# Shaping a helical minibinder against the ISHwa14 transposase

An aspartate interrupts a run of leucines, valine and isoleucine on a helix of the ISH11-type transposase ISHwa14 from Halococcus salifodinae, setting a charge in otherwise greasy surroundings. This protein is our target, though the sequence may cover just one domain, and the binder is a 63-residue design with two helices. All structures here are modeled, and their binding effects are estimates that no experiment has tested.

Target sequence: MQLLDSVGLYGDRFAFDSTHLPCSQTDPDGVWMWESASEEWVYGYGLLVAVDCASDLPAGAVVVQRKQHPETATLECFERLVENTDVTMVLGDSAFDTLEFHDRCVDRQILPVCTYNPRNTADPLDIVFRIEDITEESGVQLDRGKLQDAFDGRIAVERFFSTSKEDDRRLAFRVQGRQRVETHVGLVLIDRLLTALANRLDDPTANLRKAKPW

Starting binder: HDEFQKMAKRLLKSVNELIERVERGEGSPETDRKVLRELYDIRDEILELIEEDEEEEERRRRR

Each variant is made from the incumbent, the best design so far, and compared with it. Residues belong to the binder unless marked as the target's.

## The second helix and the target's N-terminus

The first variant combines Leu11→Lys, Arg21→Lys and Glu38→Arg, and predicted binding is reduced. Neither it nor the starting design settles reliably onto the target, so contacts cannot explain the difference.

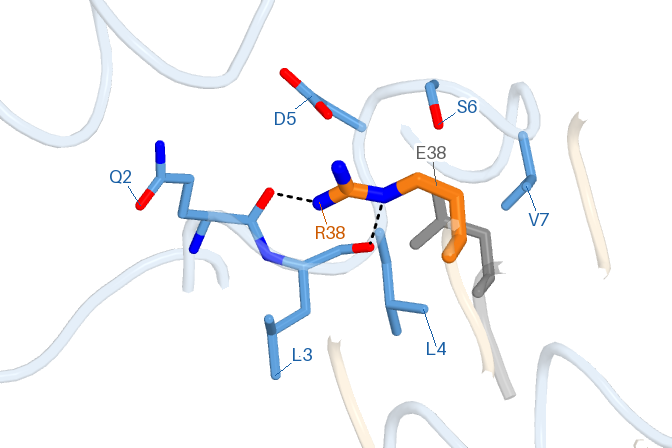
Glu38→Arg, with the old side chain in gray, the new one in orange and target residues Gln2 through Val7 in blue. Dashes in these pictures mark polar contacts in a single prediction; the description keeps to bonds found in a majority of the models.

Combining Glu38→Arg with Arg10→Trp and Arg60→Lys is also predicted to be deleterious. The placement remains uncertain. Arg38 is common to both variants, but it is never tested alone.

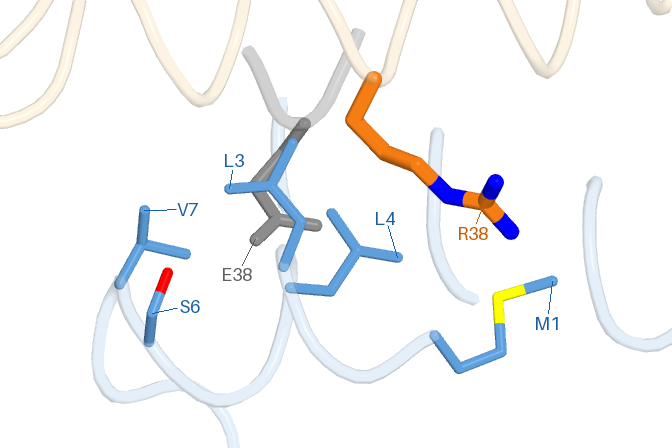
Glu38→Arg beside target Met1, Leu3, Leu4, Ser6 and Val7.

Asp2→Thr, Glu38→Asp and Glu56→Tyr together are predicted to boost binding, and this variant becomes the incumbent. A credible complex now appears. Asp38 rests against target Leu4 and hydrogen-bonds to target Ser6, Tyr56 lies against target Gln179 and Arg180, and Thr2 makes no lasting contact. The second helix may have gained footholds at separate points along its length, though no single swap can take the credit.

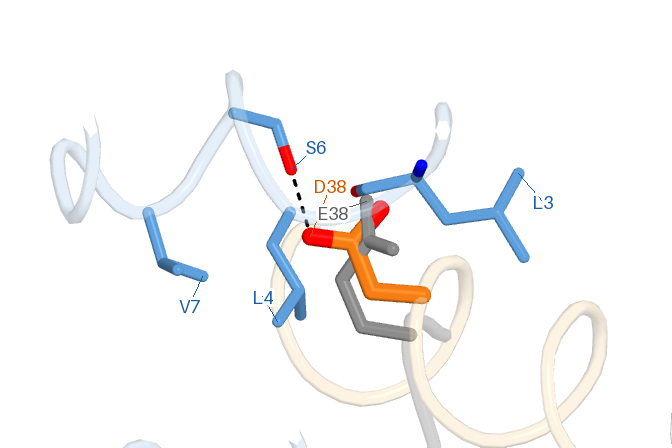
Glu38→Asp with target Leu3, Leu4, Ser6 and Val7.

## Around target Arg180 and Leu201

With Glu17→Ile, Glu52→Pro and Glu57→Met, predicted binding is reduced. In the incumbent, Glu17 grazes target Trp214, the backbone of Glu52 hydrogen-bonds to target Gln179, and Glu57 forms a salt bridge with target Arg180. The variant has no dependable placement, plausibly because proline distorts the helix while methionine cannot make the charge pair.

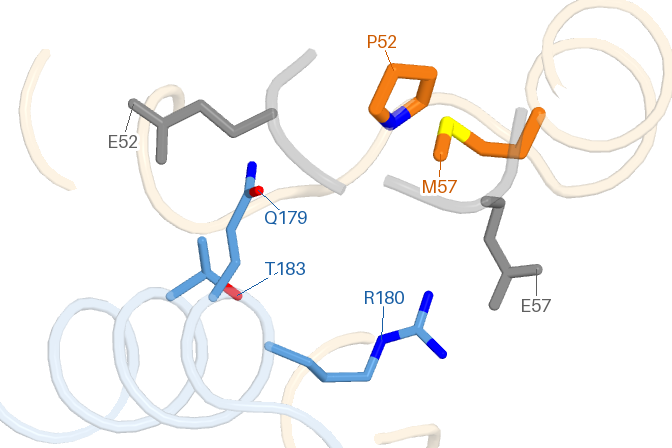
Glu52→Pro and Glu57→Met laid onto the earlier design's pose, near target Gln179, Arg180 and Thr183.

Phe4→Leu, on its own, greatly improves predicted binding and is carried forward. Phenylalanine touches target Thr183 and Leu187, whereas leucine nestles among target Val175, Arg180, Thr183 and His184. The smaller, branched side chain seems to fit a recess that the rigid ring does not. The effect also spreads along the first helix: Leu18 gains contact with target Leu194, and Arg10 no longer sits near the like charge of target Arg170.

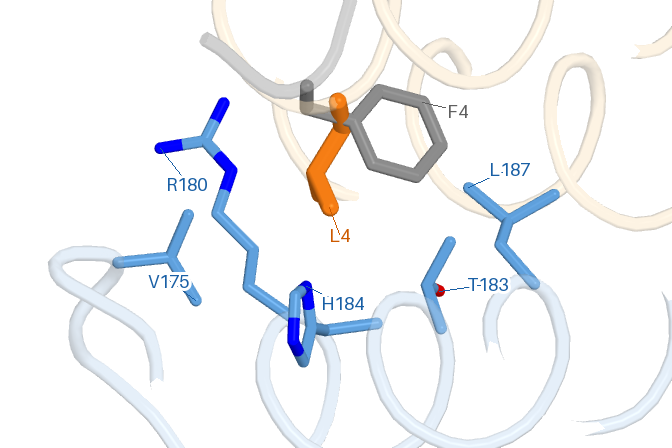
Phe4→Leu among target Val175, Arg180, Thr183, His184 and Leu187.

Val35→Leu is predicted to be neutral, so valine stays. Valine only skims target Leu197, and leucine extends that glancing contact to target Val7 and Leu201 without settling against them. Meanwhile, Leu18 loses its contact with target Trp214.

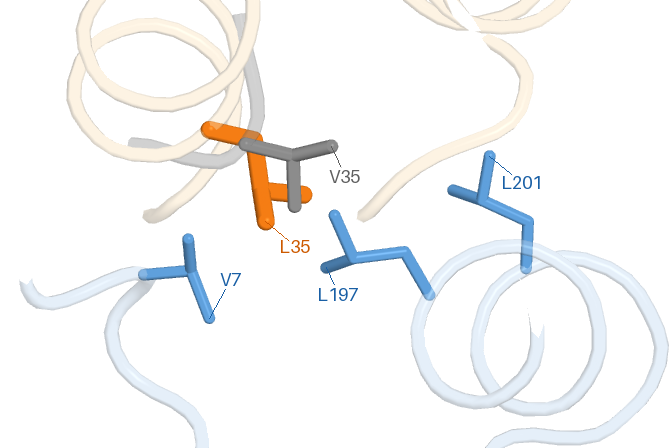
Val35→Leu opposite target Val7, Leu197 and Leu201.

The pair Arg21→Gln and Glu45→Phe is predicted to diminish binding. Arg21 lies against target Leu201 and forms a salt bridge with target Asp202, while glutamine offers only a hydrogen bond to that aspartate. Phe45 keeps the glutamate's contact with target Ile190 but loses target Met1, and both Glu52 and Tyr56 let go of target Gln179. The missing salt bridge is a plausible cost, though it is not isolated.

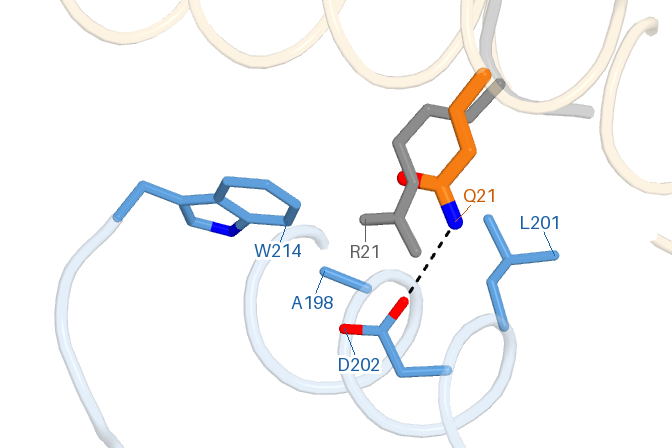
Arg21→Gln near target Ala198, Leu201, Asp202 and Trp214.

Leu4→Phe, Arg21→Ala and Asp53→Val sharply reduce predicted binding. The binder can no longer be placed with any certainty. Position 4 reverts to the less favored ring, and the side chains that pair with target Asp202 and Arg180 are gone, so both ends of the interface probably suffer.

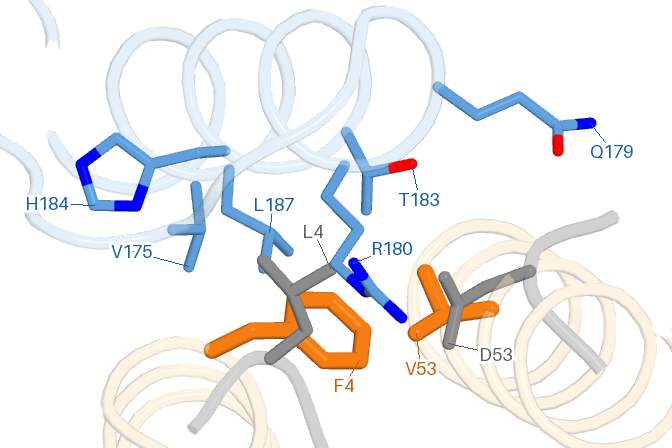
Leu4→Phe and Asp53→Val with target Val175, Arg180, Thr183, His184 and Leu187.

After Arg59→Leu, predicted binding is essentially unchanged, and the incumbent stands. Arginine merely brushes target Gln179, and leucine finds no stable partner. The backbone hydrogen bond from Glu52 to that glutamine also disappears, suggesting that these peripheral contacts contribute little.

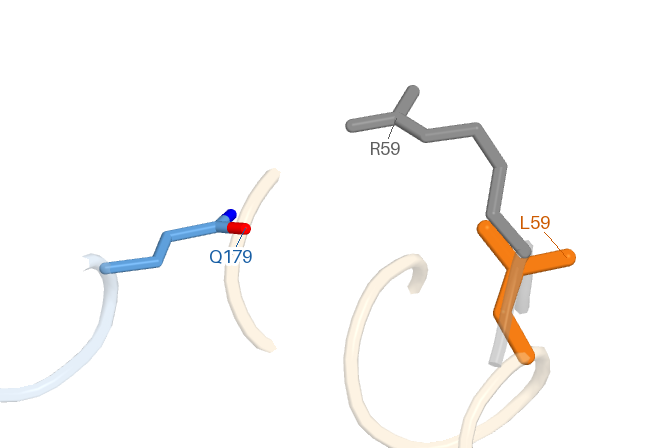
Position 59, with the swap Arg59→Leu, and target Gln179.

## The middle of the site, at target Asp191

Met7→Tyr with Ser14→Met is predicted to be beneficial, and both swaps are kept. Met7 touches target Leu187 and Val188; tyrosine spreads across target His184, Leu187 and Asp191 and hydrogen-bonds to that aspartate, the charge within the hydrophobic run. A ring tipped with a hydroxyl is a sensible match for such a mixed surface. Met14 retains the serine's contact with target Trp214 and adds target Leu194, so either swap could supply the gain.

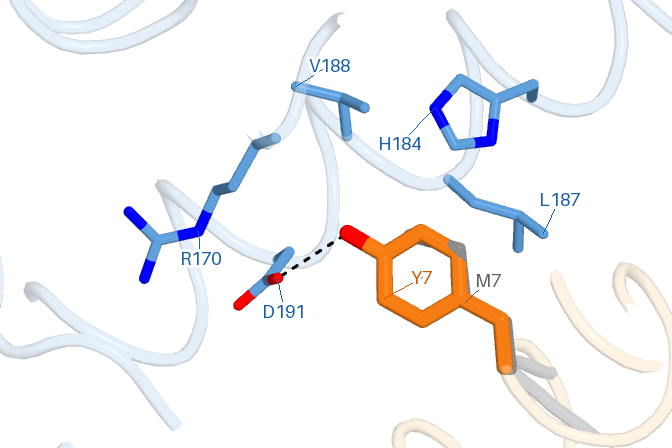
Met7→Tyr with target Arg170, His184, Leu187, Val188 and Asp191.

Lys34→Arg, Ile42→Val and Tyr56→Trp leave predicted binding about the same and are not adopted. Arg34 sits more loosely on target Ser6 than lysine does, Val42 keeps target Leu194 and adds target Leu3, and Trp56 meets the same residues as tyrosine. Small gains and losses may cancel.

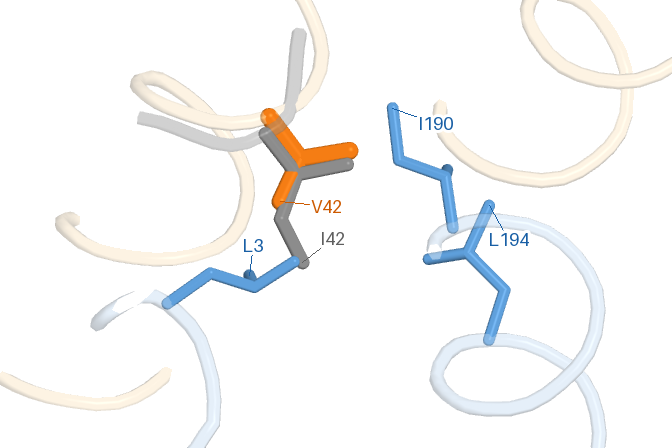
Ile42→Val near target Leu3, Ile190 and Leu194.

A variant carrying Tyr7→Arg, Met14→Leu and Arg59→Ile has reduced predicted binding. One might expect Arg7 to pair with target Asp191, but of the tyrosine's partners it keeps only target Leu187. Leu14 loses target Leu194, and Ile59 gives up the hydrogen bond that Arg59 makes to target Gln179 in this incumbent. Since position 59 tolerated leucine earlier, thinner packing along the first helix is the likelier cause.

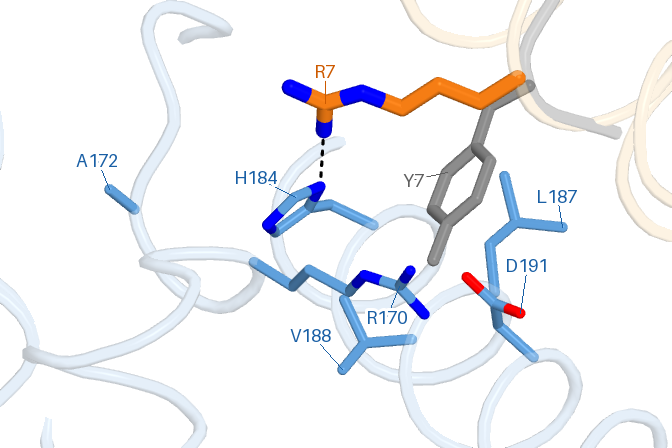
Tyr7→Arg with target Arg170, His184, Leu187 and Asp191.

Tyr7→Trp, Leu18→Phe and Gly27→Phe are jointly predicted to be deleterious. Tryptophan preserves the tyrosine's contacts, including the hydrogen bond, and adds target Val188, while Phe27 settles against target Leu201. However, Phe18 trades target Leu194 for target Leu201 and Trp214, and Asp38 loses its hydrogen bond to target Ser6. The added bulk may shift the binder, but the contacts identify no clear culprit.

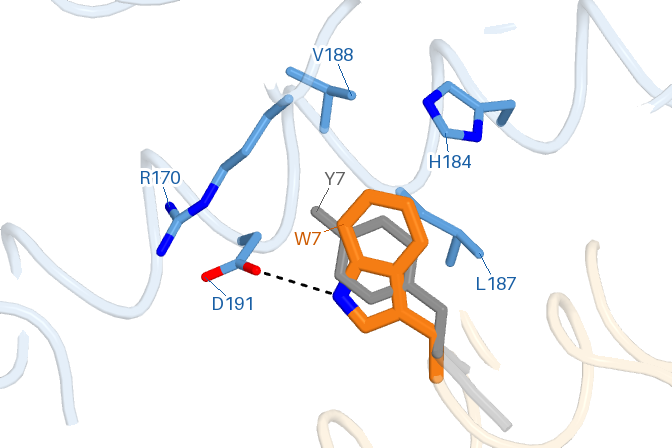
Tyr7→Trp beside target His184, Leu187, Val188 and Asp191.

## The connecting loop and the helical face

Gly27→Phe, now with Ser28→Gly and Leu49→Val, improves predicted binding and gives a new incumbent. Where Gly27 hardly reaches target Leu201, the ring covers a hydrophobic patch of target Val7, Leu197 and Leu201. Glu26 also comes against target Leu201, and Arg21 hydrogen-bonds to that leucine's backbone. Position 28 stays free of lasting contact, and Val49, like leucine, meets target Thr183 and Leu187. Glycine's flexibility may help the loop seat Phe27, whose value could depend on the accompanying swaps.

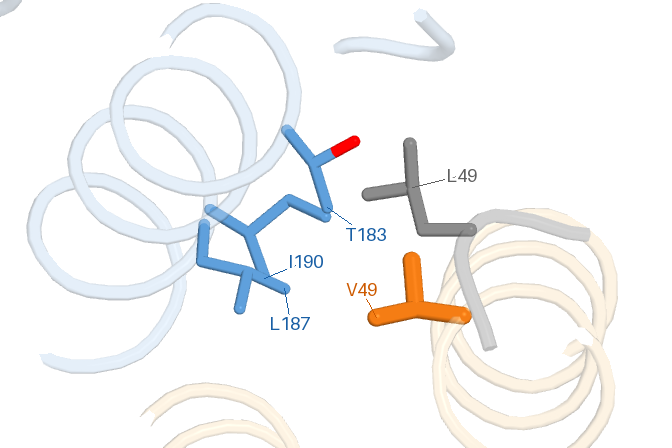
Leu49→Val opposite target Thr183, Leu187 and Ile190.

Leu4→Ala, Glu26→Asp and Asp38→Arg are predicted to diminish binding greatly. Alanine vacates the leucine's recess and only grazes target Thr183 and Leu187. Asp26 loses the glutamate's contact with target Leu201, and Arg38 loses the aspartate's current partner, target Gln2. Leu18 and Arg21 also slip off target Leu194 and Leu201, respectively. Given the earlier sensitivity of position 4, the unfilled recess probably contributes.

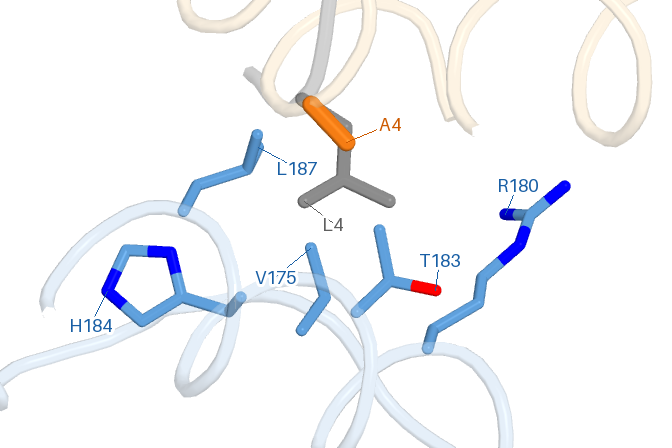
Leu4→Ala among target Val175, Arg180, Thr183, His184 and Leu187.

The combination of Tyr7→Phe, Glu26→Ala and Glu45→Met is predicted to be neutral and is not retained. Phenylalanine keeps the tyrosine's packing and adds target Arg170, but cannot hydrogen-bond to target Asp191. Ala26 has only a light touch on target Leu201, and position 45 remains marginal. The ring at position 7 may therefore matter more than its hydroxyl, although a new hydrogen bond from Glu3 to the backbone of target Val175 could be compensating.

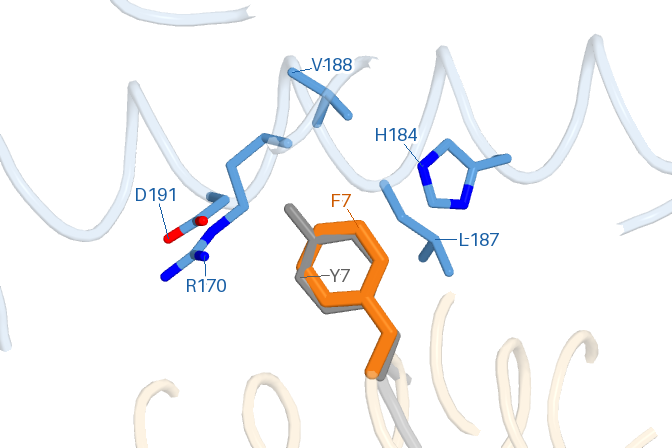
Tyr7→Phe with target Arg170, His184, Leu187, Val188 and Asp191.

## The whole interface

The best design carries Asp2→Thr, Phe4→Leu, Met7→Tyr, Ser14→Met, Gly27→Phe, Ser28→Gly, Glu38→Asp, Leu49→Val and Glu56→Tyr. Its predicted binding is greatly improved over the start, and its interface is modeled with confidence.

Final binder: HTELQKYAKRLLKMVNELIERVERGEFGPETDRKVLRDLYDIRDEILEVIEEDEEYEERRRRR

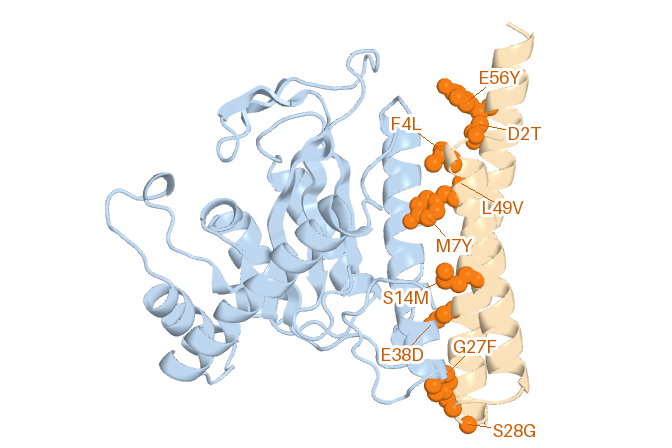
The final complex, with the target in pale blue, the binder in pale orange and side chains that differ from the start as orange spheres.

The predictions favor a long hydrophobic face laid along the target helix. The clearest preference is for a medium-sized aliphatic side chain, leucine, at position 4, near target Val175 and His184. Leu11, Met14, Val15, Leu18, Leu39, Ile42, Ile46 and Val49 cover the strip of target Leu187, Ile190, Leu194 and Leu197. Grouped swaps further support tyrosine or phenylalanine at position 7, and Phe27 followed by glycine in the loop.

Complementary charges accompany this packing: Asp53 pairs with target Arg180, Arg10 with target Asp191, and Arg21 with target Asp202. The predictions argue most directly against phenylalanine at position 4. Less certainly, because these swaps come in groups, they disfavor alanine there, arginine at 7 or 38, phenylalanine at 18, proline in the second helix, and removal of the salt bridges at either end.